Mutating a helical minibinder against a DRTGG domain

The target was a DRTGG domain-containing protein from Desulfarculus sp., possibly a single domain of it: MTLHQIVGHLEAEVLAYPEGLDRVVTHAQGSDLMSDVLAFSHPNCLLITGLANHQVIRTAEVAGLLGVVVVRSKRPAEAVILLAQECEVPLLSTRLGMFDACGTLFTHGIRGMSDLARPSHK

The starting design was a 78-residue minibinder: NRRRRRRRRELRELIEFLARMWRYILERIEEYREEMEEEGGSEEAEEEVREYARRLIGAFVEFAIATLRDFIEEALNQ

Backbone model:
């Protein structure tokens, strides 16, 4: 499923880096704890979060995440949106809460992180 | 002045945040090591733990550097 299709399913607004919407997503995680995201993420996953700060974008960058979805219509500050664009991280916003956003993607075939081994790579 | 004091507080809070994240990461690595030992502790399992630790420590270092650089750049523009 592409990020473009995910925008449709979540009725999302694209806040940054629309150039990445053709990326294919197979796995996602919902979390507000960035240390946990870093520890258990894979390069090919989507993050769904209630946070809208710089640390989310930096976490996505260093973890190699395919994009970030911010829930409950939160709009990050302009500086965060610009950082996401600069870091080439697609940034989406949805009115849905975290459980509804995760559940919507799961019913469309996106899987959680539980069926992936912990990543080992350089 | 008040701006300098605020920046000192903000820097301290950022360092404390990074320190908590570092400890969390070390705990996750040790947890994984324990899991691999329970599964027999093979040479292959030990290599997987080392690769996980390298990746996670590397990601943390990159995150810390980028975050501190962002703070410094913001401070210099004020």
């Amino acid at each position: 499923m592409t990020l473009h299709q995910i925008v449709g399913h979540l009725e999302a607004e694209v806040l940054a880096y629309p150039e990445g919407l053709d990326r294919v997503v197979t796995h996602a995680q919902g979390s507000d704890l960035m240390s946990d995201v870093l520890a258990f993420s894979h390069p090919n996953c989507l993050l769904i979060t209630g946070l809208a700060n710089h640390q989310v974008i930096r976490t996505a960058e260093v973890a190699g995440l395919l994009g970030v979805v911010v829930v409950r219509s939160k709009r990050p500050a302009e500086a965060v949106i610009l950082l996401a664009q600069e870091c080439e991280v697609p940034l989406l916003s949805t009115r849905l809460g975290m459980f509804d956003a995760c559940g919507t993607l799961f019913t469309h075939g996106i899987r959680g992180m539980s069926d992936l081994a912990r990543p080992s790579h350089k | 002045n008040r701006r300098r004091r605020r920046r000192r507080r903000e820097l301290r809070e950022l360092i404390e945040f990074l320190a908590r994240m570092w400890r969390y990461i070390l705990e996750r690595i040790e947890e994984y090591r324990e899991e691999m030992e329970e599964e027999g502790g093979s040479e292959e399992a030990e290599e997987e733990v080392r690769e996980y630790a390298r990746r996670l420590i590397g990601a943390f270092v990159e995150f810390a550097i980028a975050t501190l650089r962002d703070f410094i750049e913001e401070a210099l523009n004020q």

The target's site comprised a helical stretch from Met34 to Phe40, a helical face bearing Gln55, Arg58, Thr59 and Val62, and a loop from Arg118 to Lys122. The binder met it with two helices. All structures and changes in binding described here were computed, not measured. Each variant carried one binder mutation and was compared with the reference, the best design so far, which at first was the starting design.

With arginine in place of Met36, the binder was predicted to bind less tightly. Met36, on the first helix, had made no consistent contact with the target, and the variant could not be placed reliably, so the contacts left this result unexplained.

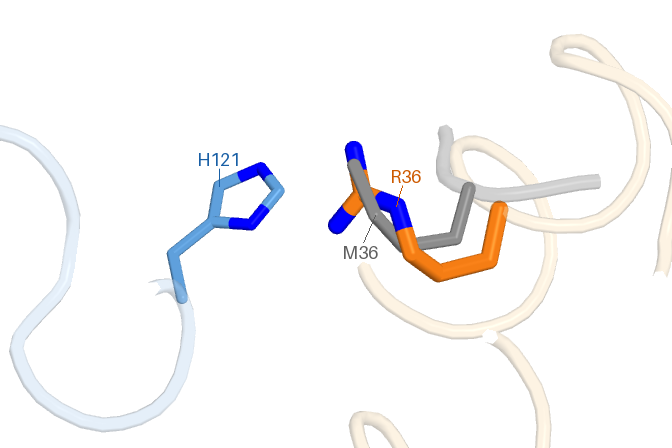
Arginine in place of binder Met36, shown with target His121, with the old side chain in gray, the new one in orange and target residues in blue. Each close-up shows one of several predicted models, with close polar atoms joined by dashes; a bond that most other predictions lack is treated as absent in the text.

Tyrosine in place of Phe63 made predicted binding weaker. On the second helix, Phe63 had rested against the target's Gln55, Arg58, Thr59 and Val62, whereas the variant's placement was uncertain. Tyrosine adds only a hydroxyl, which may have found neither room nor a partner.

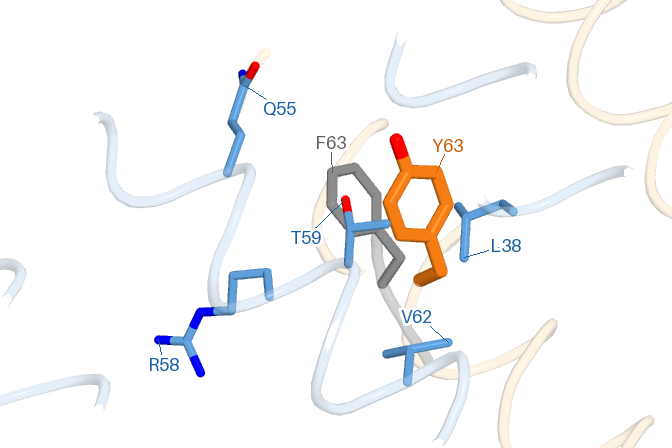
Tyrosine in place of binder Phe63, with target Leu38, Gln55, Arg58, Thr59 and Val62.

The variant with leucine in place of Glu35 came out behind the reference in computed affinity. Glu35, on the first helix, had formed a salt bridge with target Arg118. No dependable complex emerged, but leucine cannot pair with a charge, which probably accounted for the loss.

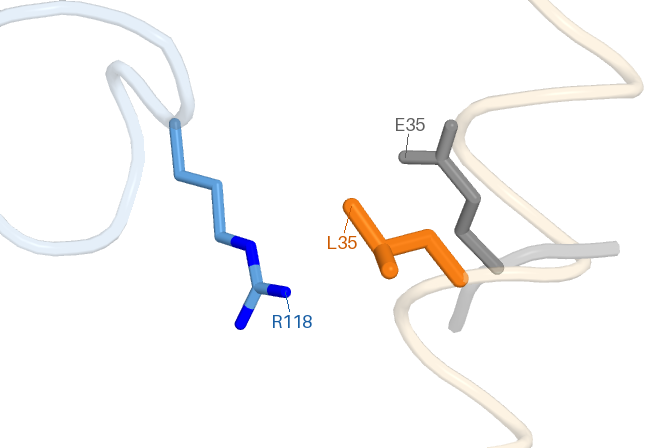
Leucine in place of binder Glu35, with target Arg118.

When valine was put in place of Ile25, the predicted hold on the target weakened. This first-helix isoleucine had only grazed target Leu38, and the variant had no well-defined position on the target. Losing a methylene might have loosened the binder's own core, though the contacts could not show that.

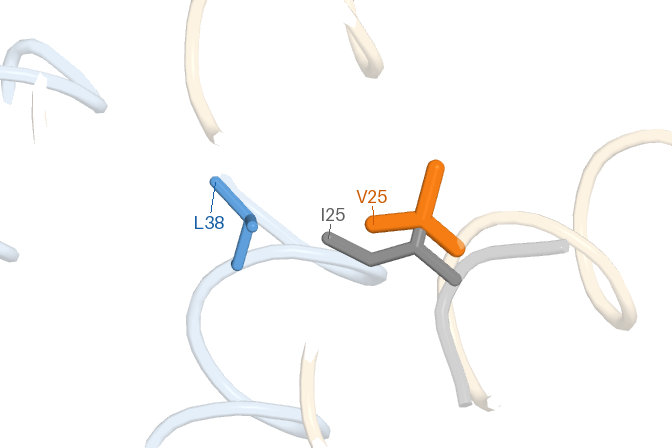
Valine in place of binder Ile25, with target Leu38.

With aspartate in place of Glu48, the modelled binder held the target less tightly. Glu48, on the second helix, had just brushed target Ser120, and the new complex was uncertain. Aspartate keeps the charge but is shorter and less suited to a helix, and either difference could have mattered.

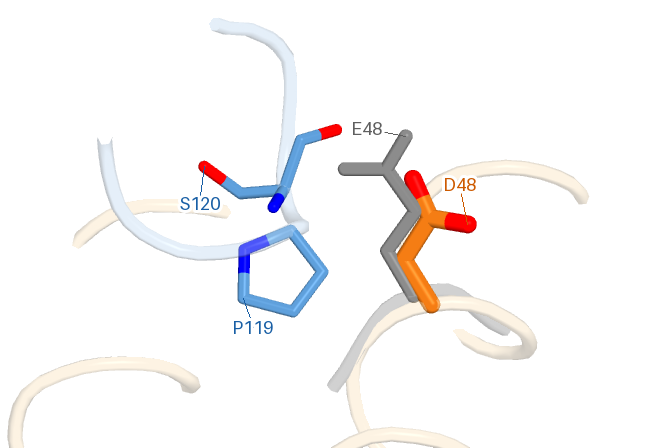
Aspartate in place of binder Glu48, with target Pro119 and Ser120.

Proline in place of Phe63 made predicted binding much weaker. The ring that had lain along the target's Gln55 to Val62 face was gone, and no reliable arrangement was found. Proline also lacks the backbone NH that a helix needs, so it probably distorted the second helix.

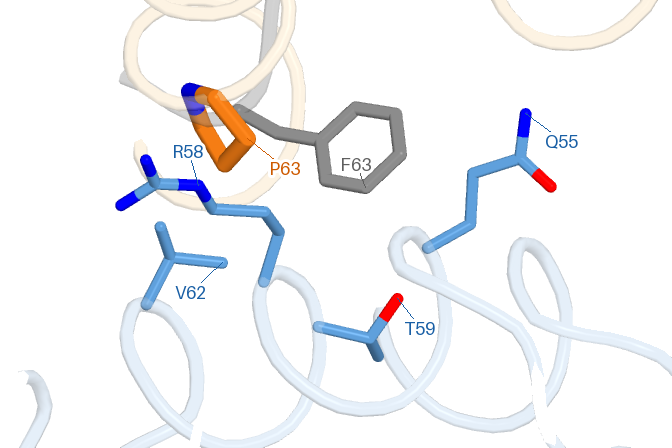
Proline in place of binder Phe63, laid onto the earlier design's pose, with target Gln55, Arg58, Thr59 and Val62.

The variant with asparagine in place of Phe63 fell behind in computed affinity. It did not settle convincingly on the target. A polar amide was presumably a poor substitute for a nonpolar ring beside the methyl groups of target Thr59 and Val62.

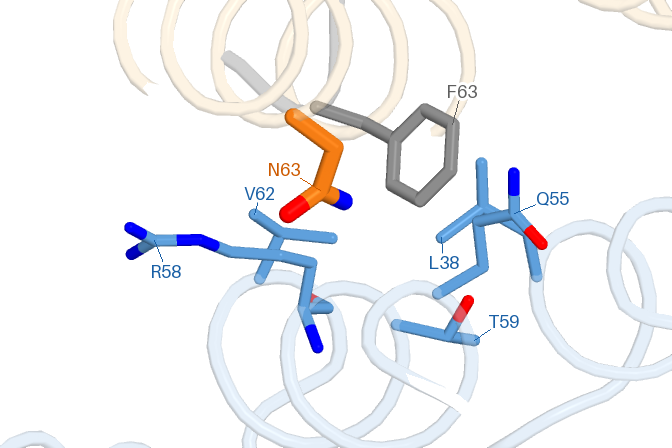
Asparagine in place of binder Phe63, laid onto the earlier design's pose, with target Leu38, Gln55, Arg58, Thr59 and Val62.

With arginine put in place of Phe63, contact with the target was expected to weaken. Again the complex was poorly defined. Had it kept the old arrangement, a positive charge would have sat close to target Arg58, where repulsion was a plausible cost.

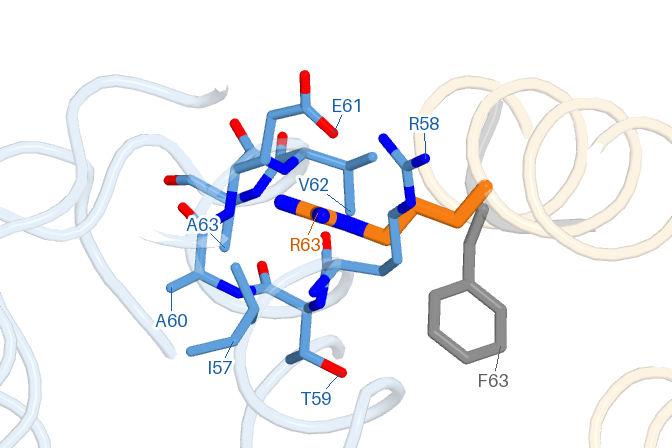
Arginine in place of binder Phe63, laid onto the earlier design's pose, with target residues Ile57 to Ala63.

With threonine in place of Tyr52, the binder was predicted to bind less tightly. From the second helix, Tyr52 had hydrogen-bonded to the backbone of target Ala39 and leaned on Arg118. The variant's placement was unresolved, but threonine was probably too short to do either job.

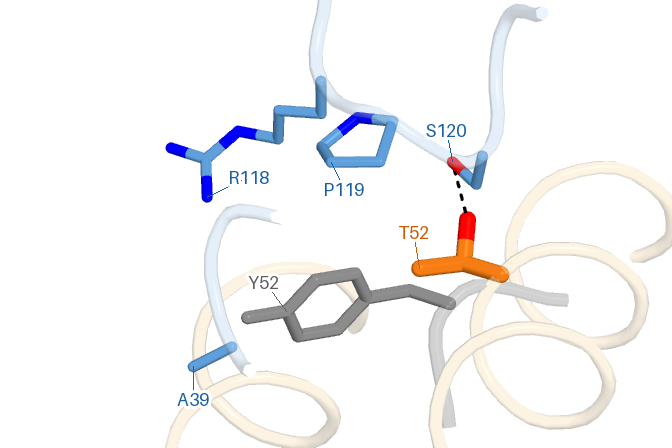
Threonine in place of binder Tyr52, with target Ala39, Arg118, Pro119 and Ser120.

Phenylalanine in place of Tyr52 made computed binding weaker. This kept the ring and removed only the hydroxyl, yet it gave no trustworthy complex either. Together, the two mutations suggested that the position needed a hydroxyl held far enough out to reach the target's Ala39 backbone. The starting design remained the reference.

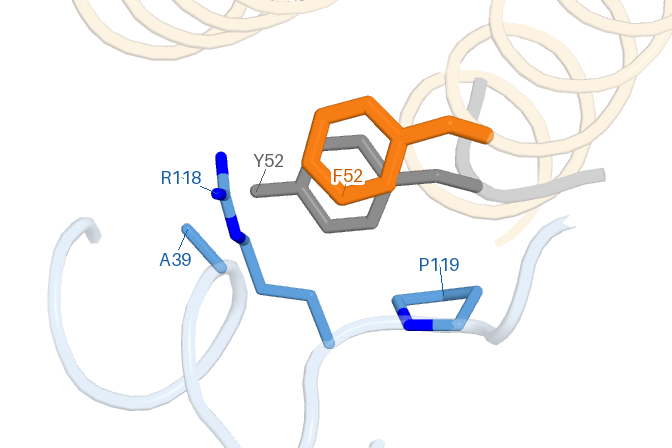
Phenylalanine in place of binder Tyr52, with target Ala39, Arg118 and Pro119.

The variant with methionine in place of Ala59 came out far ahead in predicted affinity. Alanine, on the second helix, had touched only target Leu38, while methionine also reached Val62 and Ala63. Binder Met21 gained a contact with Leu38, and binder Leu56 lost one. The long, flexible, nonpolar side chain apparently filled space between the target's helices that a methyl group had left empty. This variant became the reference.

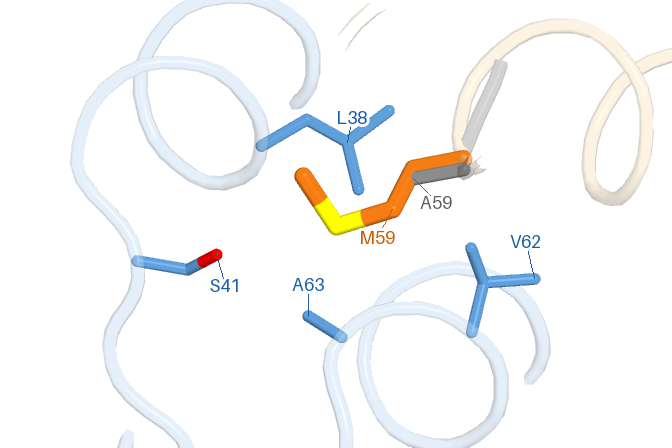
Methionine in place of binder Ala59, with target Leu38, Ser41, Val62 and Ala63.

When valine was put in place of Phe63, the predicted hold on the target strengthened. In the reference, the ring had lain against target Gln55, Arg58 and Thr59, whereas valine met Leu38 and Val62, the same patch that Met59 covered.

The first helix adjusted too. Binder Phe17 gained contact with target Met34, and binder Ile25 with Ser35. Target Asp36 exchanged its hydrogen bond from binder Tyr24 for a salt bridge with binder Arg28, while Met59 lost touch with target Ala63. A compact nonpolar residue may have let the binder seat better, although valine was tested only alongside Met59. The new reference carried both mutations.

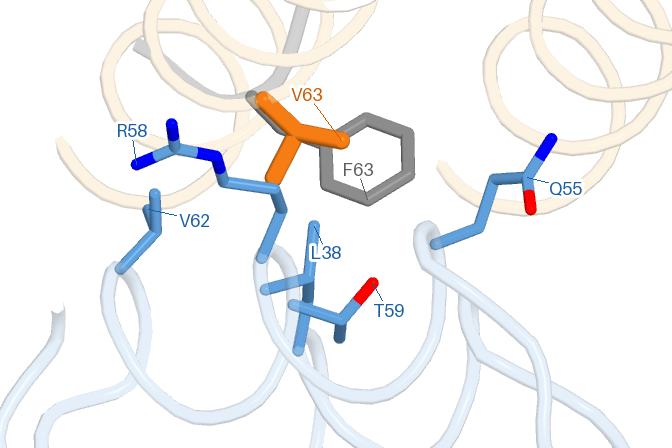
Valine in place of binder Phe63, with target Leu38, Gln55, Arg58, Thr59 and Val62.

With arginine in place of Glu62, the modelled binder held the target less tightly. Both side chains touched target Val62 from the second helix, but the variant lost the Tyr52 hydrogen bond to target Ala39, the Leu56 contact with target Leu38 and the Ile25 contact with target Ser35. Reversing the charge a helical turn from target Arg58 may have pushed the binder slightly out of position.

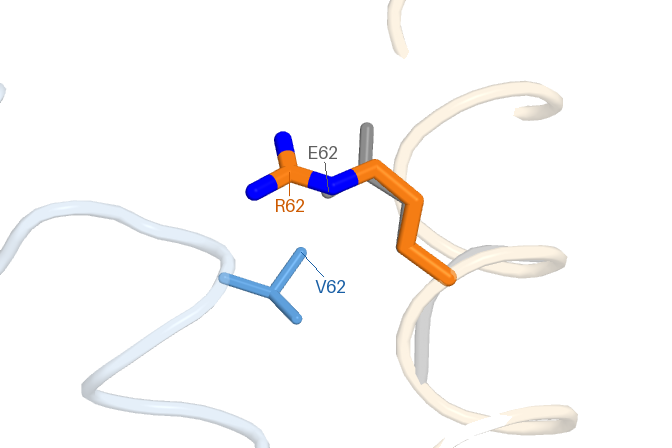
Arginine in place of binder Glu62, with target Val62.

Valine in place of Leu56 made predicted binding essentially no different. Leucine, on the second helix, had touched target Leu38 and Ala39, and the shorter valine kept only Ala39. Binder Tyr24 took up contacts with target Asp36 and Ala39 as binder Arg28 gave them up, and Ile25 left target Ser35. These exchanges seemed to balance, and the reference kept its leucine.

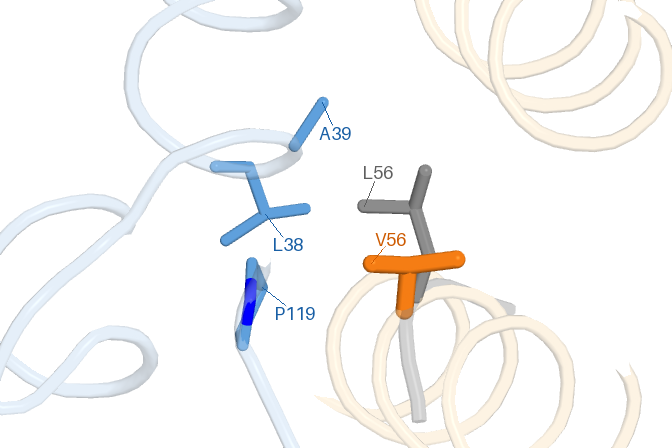
Valine in place of binder Leu56, with target Leu38, Ala39 and Pro119.

The variant with leucine in place of Val63 came out behind in computed affinity. Leucine retained target Val62 but traded Leu38 for Arg58. Binder Tyr24 regained its hydrogen bond to target Asp36 but left Leu33, and the Arg28 salt bridge and the Ile25 contact with target Ser35 disappeared. Being nonpolar was apparently not enough here, since valine's shorter shape seemed to fit better against Leu38.

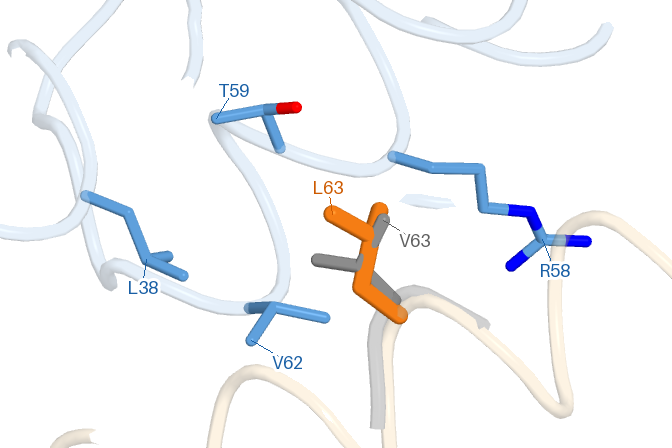
Leucine in place of binder Val63, with target Leu38, Arg58, Thr59 and Val62.

With tryptophan put in place of Glu31, contact with the target was expected to weaken. The first-helix glutamate had lightly touched target Arg118, and tryptophan found no lasting partner. Binder Ile25, Arg28 and Tyr52 lost their respective links to target Ser35, Asp36 and Ala39. The ring offered no new packing, and a negative charge near Arg118 may have been useful even without a salt bridge.

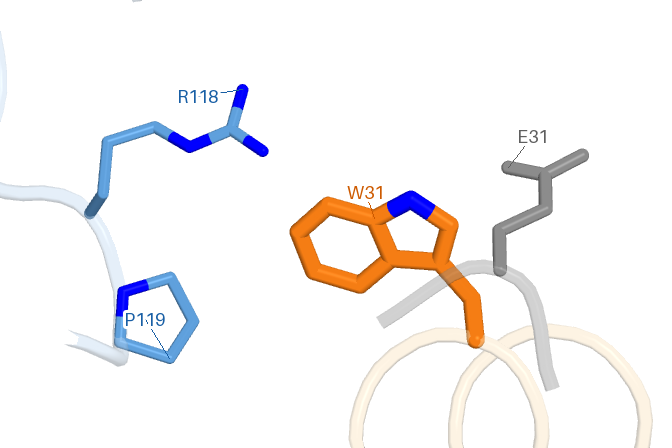
Tryptophan in place of binder Glu31, with target Arg118 and Pro119.

With glutamine in place of Glu48, the binder was predicted to bind less tightly. Glutamate had skimmed target Ser120 and Lys122, while glutamine made no persistent contact. Binder Tyr24 replaced Arg28 as the partner of target Asp36, and Ile25 left target Ser35. Glutamine kept the length without the charge, and aspartate had earlier kept the charge without the length, so both properties may have counted beside this basic loop.

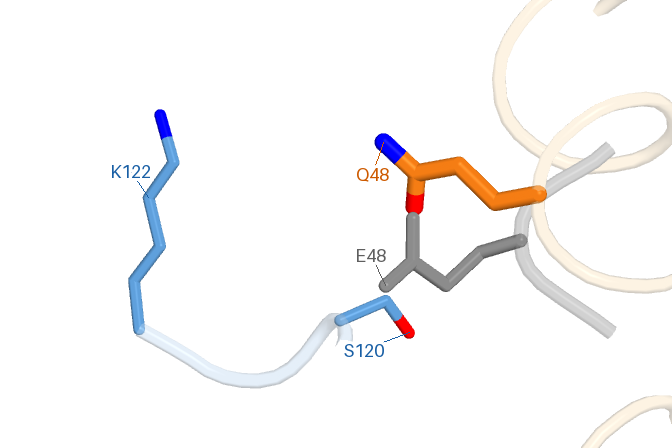
Glutamine in place of binder Glu48, with target Ser120 and Lys122.

Histidine in place of Arg28 left computed binding about the same. From the first helix, arginine had formed a salt bridge with target Asp36, lain against Ala39 and Phe40, and hydrogen-bonded to the Arg118 backbone. Histidine kept the packing and hydrogen-bonded to Asp36, but lost the link to Arg118. Binder Glu31 gained a salt bridge with Arg118, perhaps compensating, while Ile25 left target Ser35. The reference kept its arginine.

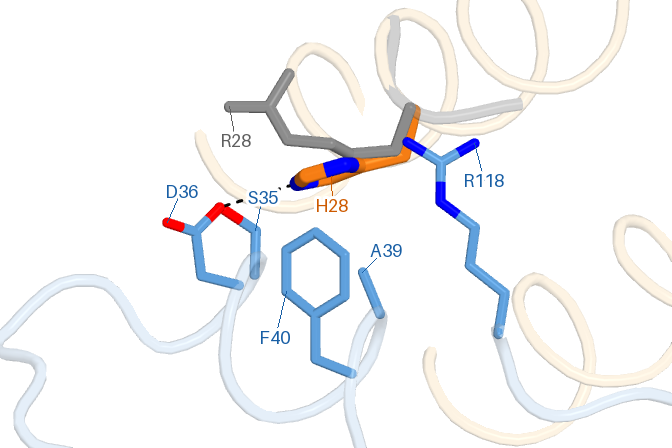
Histidine in place of binder Arg28, with target Ser35, Asp36, Ala39, Phe40 and Arg118.

The best design overall carried methionine in place of Ala59 and valine in place of Phe63. Its predicted binding was far better than the starting design's, and its interface was modelled with confidence. Its sequence was: NRRRRRRRRELRELIEFLARMWRYILERIEEYREEMEEEGGSEEAEEEVREYARRLIGMFVEVAIATLRDFIEEALNQ

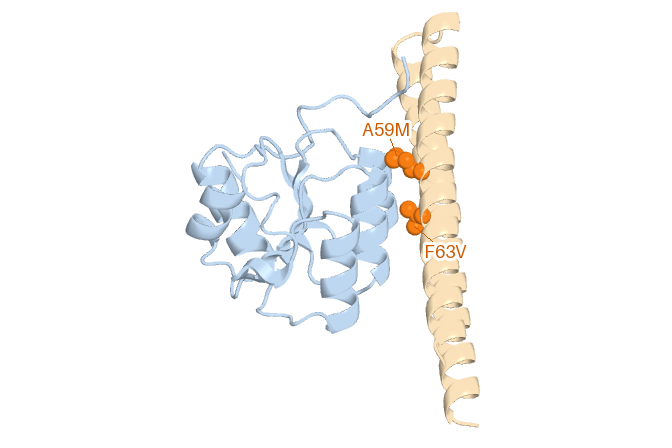
The whole final complex, with the target in pale blue, the binder in pale orange and the side chains that differ from the start as orange spheres.

For this target, the predictions favored nonpolar coverage of Leu38 and Val62, supplied by a long side chain at binder position 59 and a compact one at 63. Binder Phe17, Met21, Tyr24 and Ile25 extended that coverage over target Leu33 to Ser35. Position 56 accepted leucine or valine against target Ala39, and position 28 accepted arginine or histidine as a partner for target Asp36.

Around this center, the predictions favored tyrosine at binder position 52, for its hydrogen bond to the Ala39 backbone, and glutamates at 31, 35 and 48, near the target's basic loop. Binder Glu62 and Asp70 lay toward target Arg58, though the Asp70 salt bridge was never tested. The changes to avoid were bulkier, polar or helix-breaking residues in place of valine at 63, arginine at 36 or 62, a shorter side chain at 25, and loss of the Tyr52 hydroxyl or the glutamates facing the loop.